The target was an integrase SAM-like N-terminal domain-containing protein from Oscillospiraceae, possibly just one domain of it: MAIPELQEEFAQYLTANYNYSHPRHMASEVFYSYRHDIGIPFEEIFRSDTSMEHAKELLIQYFERIGRKSPKGHAQVHYNDWIRFKEFLEHKSSR

The starting design was a 76-residue minibinder: MIREFIEALKSASDDDLDDVMDEFLADFFSQFINPKFEEFGRFLVDLHEFLSDKLSNYAVKQAIIKALEAFEEALQ

Predicted starting complex, target first:
């Protein structure tokens, strides 16, 4: 699974299906932001809704450690992006 | 829901700003999974972080309330 190709496909999915102002930035956030800082592999995040909830909790803990003002809010922003990516993966596998 | 966020901010002490923001932003994002609301919520997260280094909690709170009121009005 080539990450740059998958990232571009996800950005195209967002562009085609939603009206986000910055779909390429959103895709970049999913692939490169904080996934190594929470200590679980990228693919594990999206295995199930339970896995995504666990990853969100780890991200809250990370933001608390580095002193972000809204740790839960920051983590939820990324969680919502992960929902779109999981949606994309399901769409891709049904084609 | 936006009105509840505004009223919570108005009722909170300035020292409680960060806790109110964190709780309501998390609830806001969990209830509104669509681009317009997600992008506004992201703006609020960024605004809170940016202003907190520069302004008093009172001033930050007032700026957030103004942004919420503007967004609420734009939705009507």
């Amino acid at each position: 699974m080539a990450i740059p190709e998958l990232q571009e496909e996800f950005a195209q999915y967002l562009t085609a299906n939603y009206n986000y102002s910055h779909p390429r930035h959103m895709a970049s956030e999913v692939f490169y932001s904080y996934r190594h800082d929470i200590g679980i592999p990228f693919e594990e995040i999206f295995r199930s809704d339970t896995s995504m909830e666990h990853a969100k909790e780890l991200l809250i803990q990370y933001f608390e450690r580095i002193g972000r003002k809204s740790p839960k809010g920051h983590a939820q922003v990324h969680y919502n992006d992960w929902i779109r990516f999981k949606e994309f993966l399901e769409h891709k596998s049904s084609r | 829901m936006i009105r509840e966020f505004i009223e919570a901010l108005k009722s909170a002490s300035d020292d409680d700003l960060d806790d109110v923001m964190d709780e309501f932003l998390a609830d806001f994002f969990s209830q509104f999974i669509n681009p317009k609301f997600e992008e506004f919520g992201r703006f609020l997260v960024d605004l809170h972080e940016f202003l907190s280094d520069k302004l008093s909690n009172y001033a930050v709170k007032q700026a957030i309330i103004k942004a919420l009121e503007a967004f609420e009005e734009a939705l009507q």

The site on the target comprised a loop from Tyr18 to His22, the helix after it, a loop from Arg68 to Ser70, and a helical face from Pro71 to Arg84. The binder met it with helix 2, helix 3 and their connecting loop. Every structure and effect described here was computed from models of the complex and its interface, and none was measured. All mutations were in the binder.

## Mutant 1: positions 22 and 34

Aspartate 22 was changed to tryptophan and asparagine 34 to aspartate. On helix 2, Asp22 had hydrogen-bonded to the backbone of target Lys72 and Gly73, while the loop residue Asn34 only grazed target Arg84.

Computed binding went down, and the starting design remained the running best. The binder could not be placed reliably. Tryptophan cannot accept hydrogen bonds as a carboxylate does, which may have contributed.

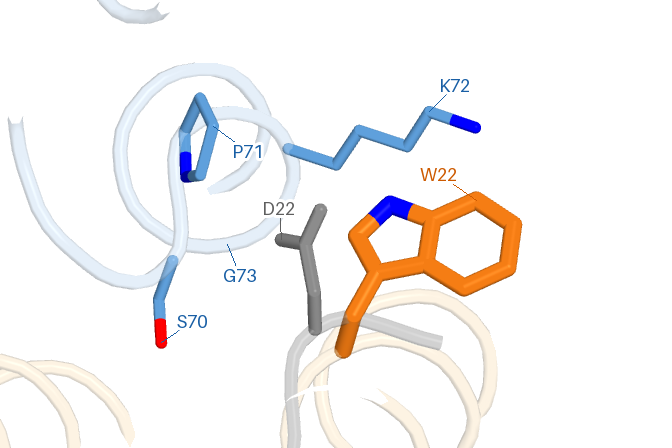
Aspartate 22 to tryptophan near target Ser70 to Gly73, with the old side chain gray, the new one orange and target residues blue. Dashes in these pictures mark polar contacts in a single prediction; some don't hold up in repeat predictions, and the text doesn't count them.

## Mutant 2: positions 38 and 49

On helix 3, glutamate 38 became aspartate and glutamate 49 became tryptophan. Glu38 had hydrogen-bonded to target Tyr20 and formed a salt bridge with Arg84; Glu49 had hydrogen-bonded to the backbone of target Lys69.

Computed binding was essentially unchanged, and the starting design stayed. Asp38 hydrogen-bonded to target Asn80, and Trp49 lay against target Arg68. New contacts perhaps offset the lost ones.

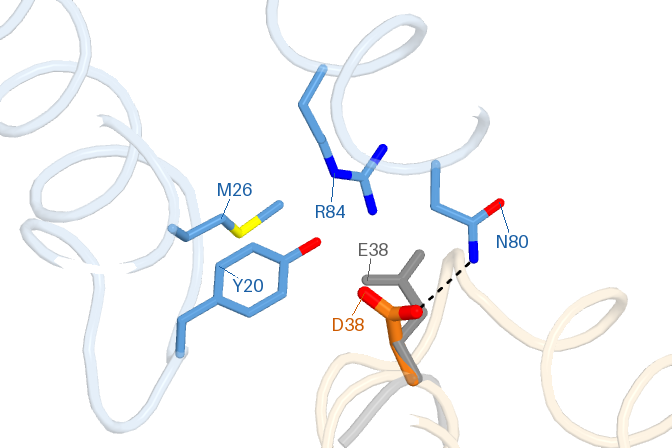
Glutamate 38 to aspartate, with target Tyr20, Met26, Asn80 and Arg84.

## Mutant 3: positions 25 and 33

Leucine 25 and isoleucine 33 were each changed to lysine. Leu25, on helix 2, had brushed target Ser70 and Gly73. In the loop, the backbone of Ile33 had hydrogen-bonded to target Arg84.

The pair was computed to be unfavorable and was dropped. No dependable arrangement of the complex emerged, though added positive charge near the target's Lys72 and Arg84 was a plausible liability.

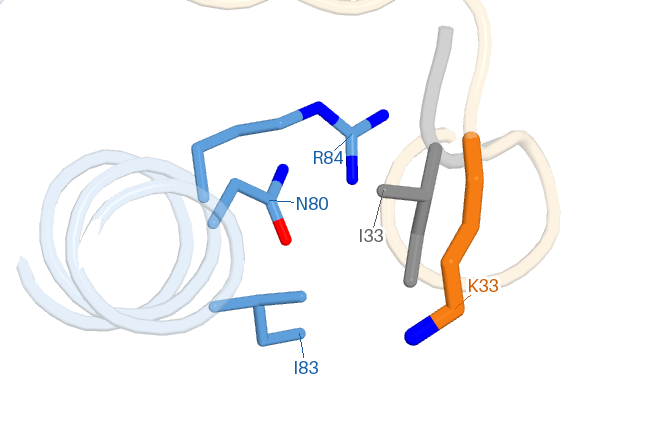
Isoleucine 33 to lysine beside target Asn80, Ile83 and Arg84.

## Mutant 4: positions 29 and 46

This mutant changed phenylalanine 29 to leucine and aspartate 46 to glutamate. Phe29, on helix 2, had rested on target Gln76 and Val77, with a backbone hydrogen bond to Asn80. Asp46, on helix 3, had no lasting target contact.

Computed binding went up, making this the running best. Leu29 kept the backbone bond and fitted against target Gly73 and Gln76, while Glu46 stayed clear. The smaller leucine may have let the helices sit closer, although its effect was not isolated.

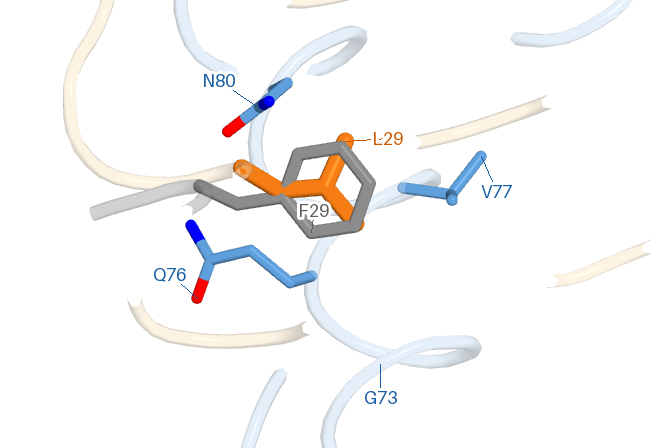
Phenylalanine 29 to leucine against target Gly73, Gln76, Val77 and Asn80.

## Mutant 5: positions 36 and 66

Lysine 36, at the start of helix 3, became proline, and lysine 66, on helix 4, became alanine. Neither had touched the target consistently.

The mutations were computed to be favorable and joined the running best. The new residues also made no steady contact, but binder Ile33 gained a backbone hydrogen bond to target Tyr20. Proline may have stiffened the neighboring loop, or losing positive charge may have suited this largely basic site.

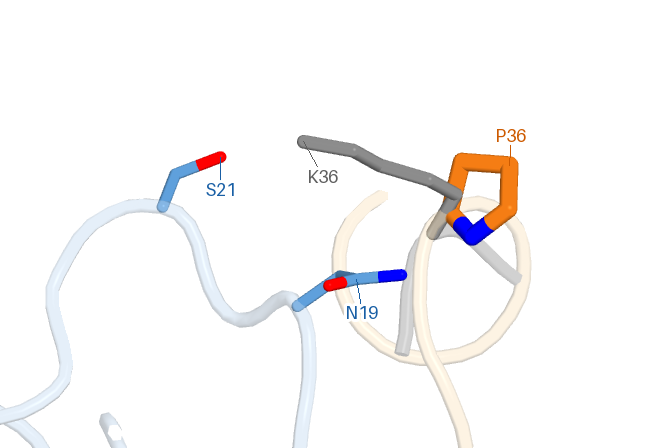
Lysine 36 to proline, with target Asn19 and Ser21.

## Mutant 6: positions 22 and 45

Aspartate 22 went to tyrosine and valine 45 to leucine. Asp22 had nestled against target Ser70 to Lys72, bonding to the backbone of Lys72 and Gly73. Val45, on helix 3, had contacted target Gly73 and His74.

Computed binding fell sharply, and the mutant was discarded. Leu45 kept the same partners, but Tyr22 lay on target Pro71 and Lys72 without the hydrogen bonds. Aspartate probably capped the exposed backbone NH groups at the start of that target helix, a role neither aromatic replacement could fill.

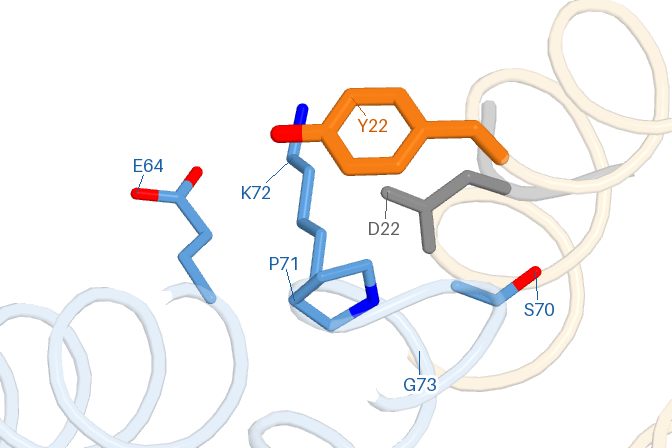
Aspartate 22 to tyrosine, with target Glu64 and Ser70 to Gly73.

## Mutant 7: positions 39 and 52

On helix 3, glutamate 39 was changed to arginine and serine 52 to alanine. Glu39 had contacted target Tyr20 and hydrogen-bonded to the side chain and backbone of Ser21. Ser52 had leaned on target Lys69.

This combination was computed to be unfavorable and was not kept. Ala52 retained its contact, but Arg39 bonded to the backbone of target Asn19 instead, and binder Glu38 lost target Tyr20. The target's Ser21 apparently preferred a hydrogen-bond acceptor.

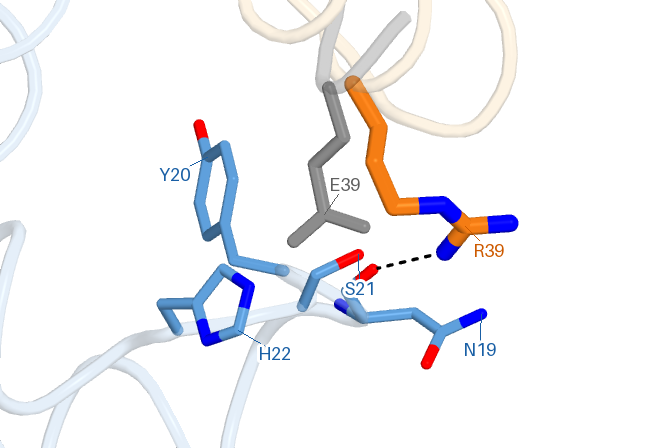
Glutamate 39 to arginine beside target Asn19 to His22.

## Mutant 8: positions 29 and 42

Leucine 29 became alanine and arginine 42 became lysine. Leu29 had touched target Gln76 and Asn80; Arg42, on helix 3, had lain on target Val77 and formed a salt bridge with Asp81.

Computed binding declined, leaving the running best in place. Both replacements kept their partners, but binder Ile33 lost its bond to target Tyr20, and binder Glu38 came close to the like-charged target Asp81. The smaller side chains may have filled the interface less well.

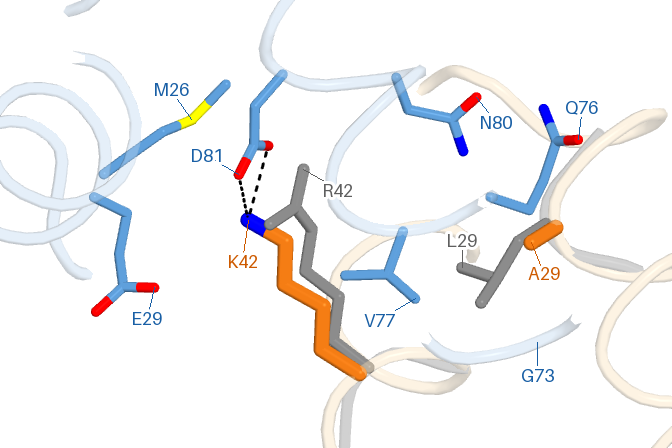
Arginine 42 to lysine and leucine 29 to alanine, with target residues including Gln76, Val77, Asn80 and Asp81.

## Mutant 9: positions 26 and 49

Alanine 26 was changed to glycine and glutamate 49 to isoleucine. Ala26, on helix 2, had sat against target Lys72. Glu49 had contacted target Arg68, Lys69 and His74, forming a salt bridge with the arginine.

The result was computed to be unfavorable, and neither mutation was retained. Gly26 lost target Lys72, while Ile49 kept its neighbors without the salt bridge. Either loss could have mattered, as could glycine's tendency to loosen helices.

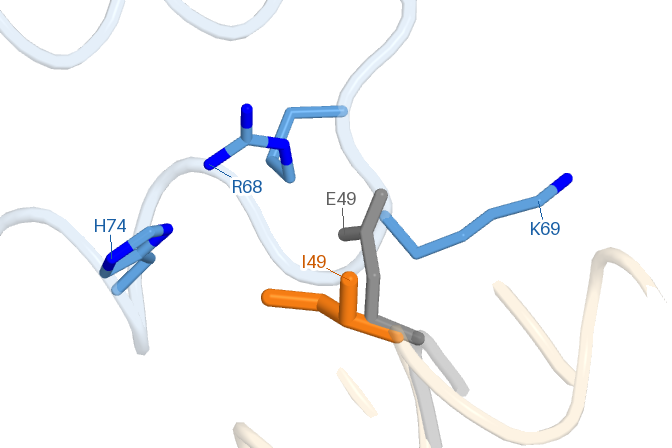
Glutamate 49 to isoleucine among target Arg68, Lys69 and His74.

## Mutant 10: positions 23 and 32

Glutamate 23 went to lysine and phenylalanine 32 to valine. Glu23, on helix 2, had formed a salt bridge with target Lys72, and the loop residue Phe32 had skimmed target Asn80.

Computed binding went down, so the running best stood. Neither new residue held a target contact, and binder Ile33 and Asn34 lost hydrogen bonds. Charge reversal opposite target Lys72 was one likely cost, and a less well supported loop another.

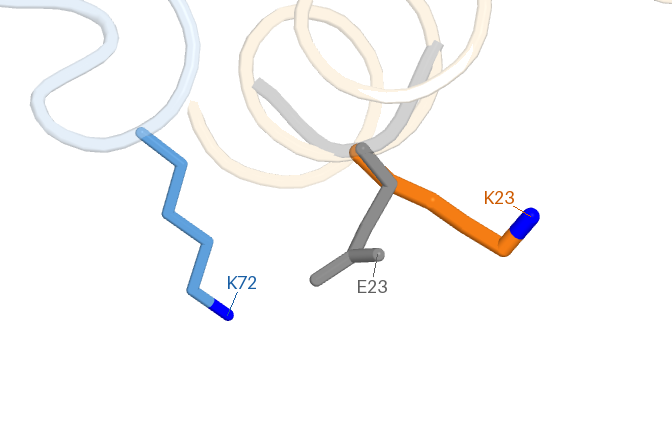
Glutamate 23 to lysine opposite target Lys72.

## Mutant 11: positions 39 and 46

Glutamate 39 became aspartate and glutamate 46 became arginine. Glu39 had engaged target Tyr20 and Ser21, whereas Glu46 had scarcely reached target His74.

Computed binding rose, and this mutant became the running best. Asp39 preserved the hydrogen bonds to target Ser21, Arg46 grazed target His22 and His25, and binder Arg42 gained contact with target Met26. A shorter acid may have made the same bonds with less flexibility to lose, but the credit could not be assigned to either mutation.

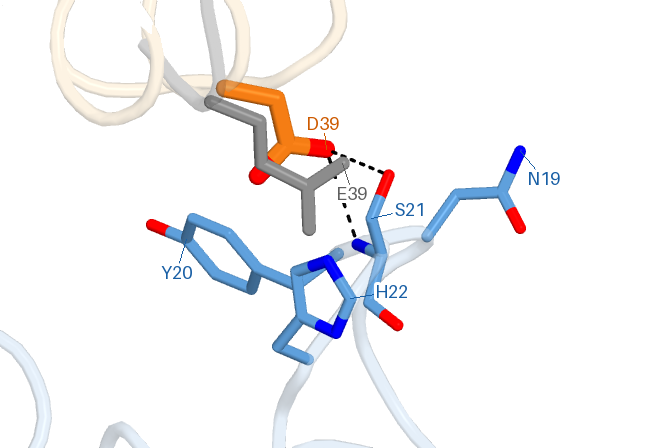
Glutamate 39 to aspartate beside target Asn19 to His22.

## Mutant 12: positions 29 and 49

Leucine 29 was changed to phenylalanine and glutamate 49 to leucine. Leu29 had contacted target Gln76 and Asn80. Glu49 had a salt bridge with target Arg68, a hydrogen bond to His74 and contact with Lys69.

The pair was computed to be strongly unfavorable and was set aside. Phe29 reached target Val77, but Leu49 kept only target Lys69, and the binder's loop lost hydrogen bonds to target Tyr20 and Arg84. Extra bulk and lost polar contacts may both have contributed.

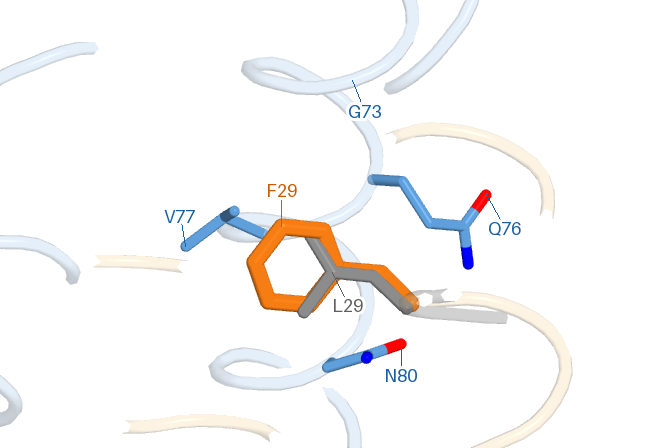
Leucine 29 to phenylalanine against target Gly73, Gln76, Val77 and Asn80.

## Mutant 13: positions 29 and 49

Here leucine 29 went to tyrosine and glutamate 49 again to leucine, starting from the same contacts: Leu29 with target Gln76 and Asn80, and Glu49 with target Arg68, Lys69 and His74.

Computed binding dropped steeply, and the running best was unchanged. Tyr29 spread across target Gln76, Val77 and Asn80, Leu49 touched only target Arg68, and binder Ile33 lost its backbone bonds. A ring may have displaced the loop, but mutants 12 and 13 shared Leu49, which could equally explain both results.

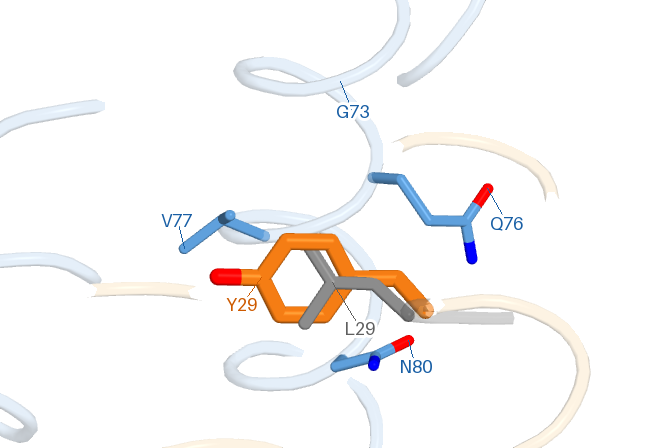
Leucine 29 to tyrosine against target Gly73, Gln76, Val77 and Asn80.

## Mutant 14: positions 33 and 35

In the loop, isoleucine 33 became aspartate and proline 35 became tyrosine. The Ile33 backbone had hydrogen-bonded to target Tyr20 and Arg84, and Pro35 had rested on target Asn19 and Tyr20.

These mutations were computed to be highly unfavorable and were rejected. Tyr35 kept proline's partners, but Asp33 hardly reached target Arg84 despite its complementary charge, and binder Asn34 lost its bond there. The loop's shape probably mattered more than its charge.

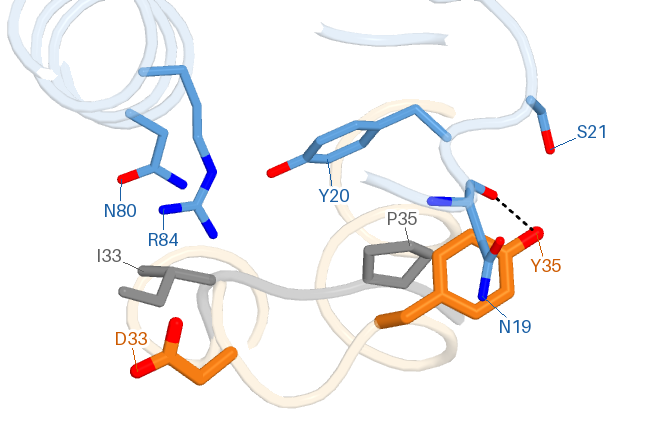
Proline 35 to tyrosine and isoleucine 33 to aspartate, with target Asn19, Tyr20, Ser21, Asn80 and Arg84.

## Mutant 15: positions 38 and 52

Glutamate 38 was changed to leucine and serine 52 to lysine. Glu38 had hydrogen-bonded to target Tyr20 and Asn80, and Ser52 had touched target Lys69.

Computed binding decreased, and the mutant went no further. Leu38 added contact with target Met26 but could not hydrogen-bond. Lys52 lay against target Lys69, where like-charge repulsion may explain why binder Asp18 lost its salt bridge to that residue.

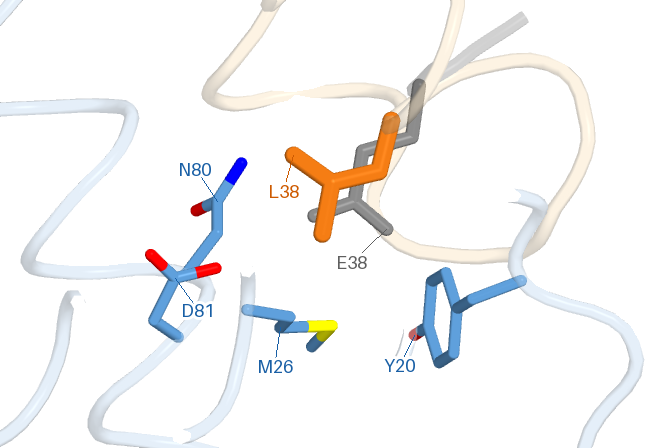
Glutamate 38 to leucine among target Tyr20, Met26, Asn80 and Asp81.

## Mutant 16: positions 32 and 33

Phenylalanine 32 went to histidine and isoleucine 33 to lysine. Phe32 had lightly touched target Asn80, while the Ile33 backbone had bridged target Tyr20 and Arg84.

The change was computed to be unfavorable and was not carried forward. His32 made no lasting contact. Lys33 lay on target Asn80 and Ile83 and kept the bond to Arg84, but not to Tyr20. Hydrophobic side chains may have been needed to position this loop.

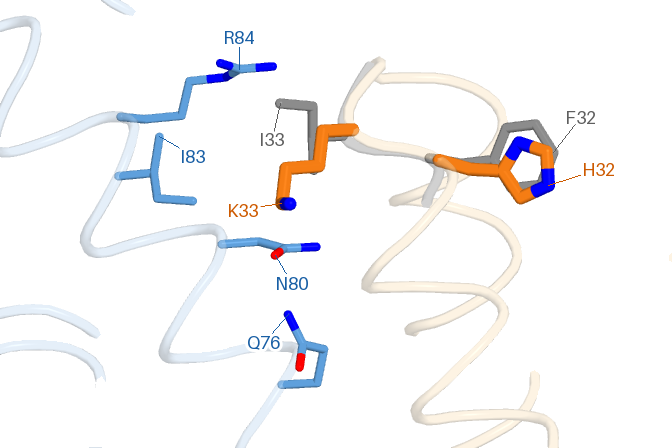
Isoleucine 33 to lysine and phenylalanine 32 to histidine, with target Gln76, Asn80, Ile83 and Arg84.

## Mutant 17: positions 30 and 38

Serine 30 became leucine and glutamate 38 became tryptophan. Ser30, on helix 2, had contacted target Gln76, and Glu38 had hydrogen-bonded to target Tyr20 and Asn80.

Computed binding went far down, and the running best was retained. Leu30 stayed on target Gln76. Trp38 covered target Tyr20, Met26, Val77 and Asn80 without hydrogen bonds, and binder Arg42 lost its salt bridge to target Asp81. The large ring probably crowded a polar network that had accommodated either acid.

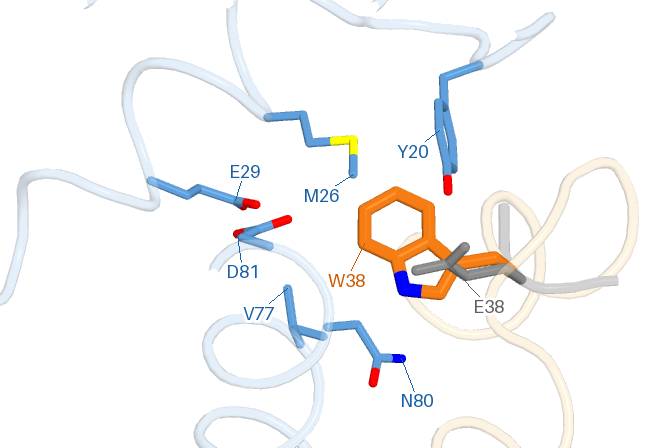
Glutamate 38 to tryptophan, with target residues including Tyr20, Met26, Val77, Asn80 and Asp81.

## The final design and the target's preferences

The overall best design was mutant 11: MIREFIEALKSASDDDLDDVMDEFLADFLSQFINPPFEDFGRFLVRLHEFLSDKLSNYAVKQAIIAALEAFEEALQ

It differed from the start at Leu29, Pro36, Asp39, Arg46 and Ala66. Its computed binding was far better, and its interface was predicted with confidence.

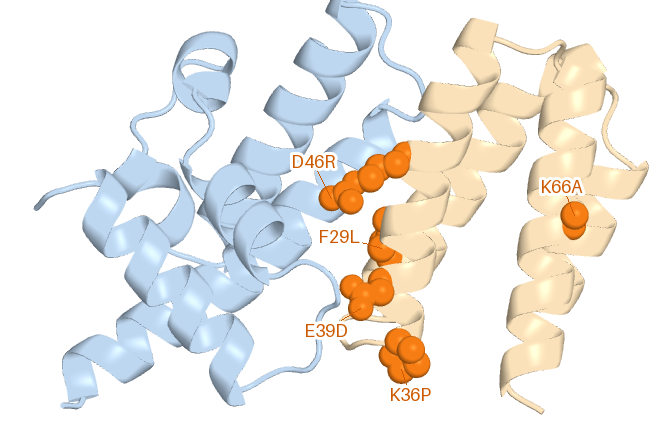
The final complex, with the target pale blue, the binder pale orange and side chains that differ from the start as orange spheres.

Because mutations came in pairs, preferences at single positions remained inferences. The predictions favored binder acids facing the target's hydrogen-bond donors and positive charges: Asp22 at the backbone of Lys72 and Gly73, Asp39 at Ser21, an acid at position 38 near Tyr20 and Asn80, Glu49 at Arg68 and His74, and Asp18 at Lys69. Binder Arg42 supplied the opposite charge for target Glu29 and Asp81.

Against the target helix from Lys72 to Val77, the models favored modest hydrophobic side chains, namely binder Ala26, Leu29 and Val45. They also favored keeping binder Phe32 through Pro35, the loop that met target Tyr20 and Arg84.

The predictions argued against aromatic rings at binder position 22, hydrophobic replacements at 38, aliphatic ones at 49, either charge at 33, and positive charge at 23, 39 or 52. Broader nonpolar contact generally did not make up, in computed binding, for lost hydrogen bonds and salt bridges.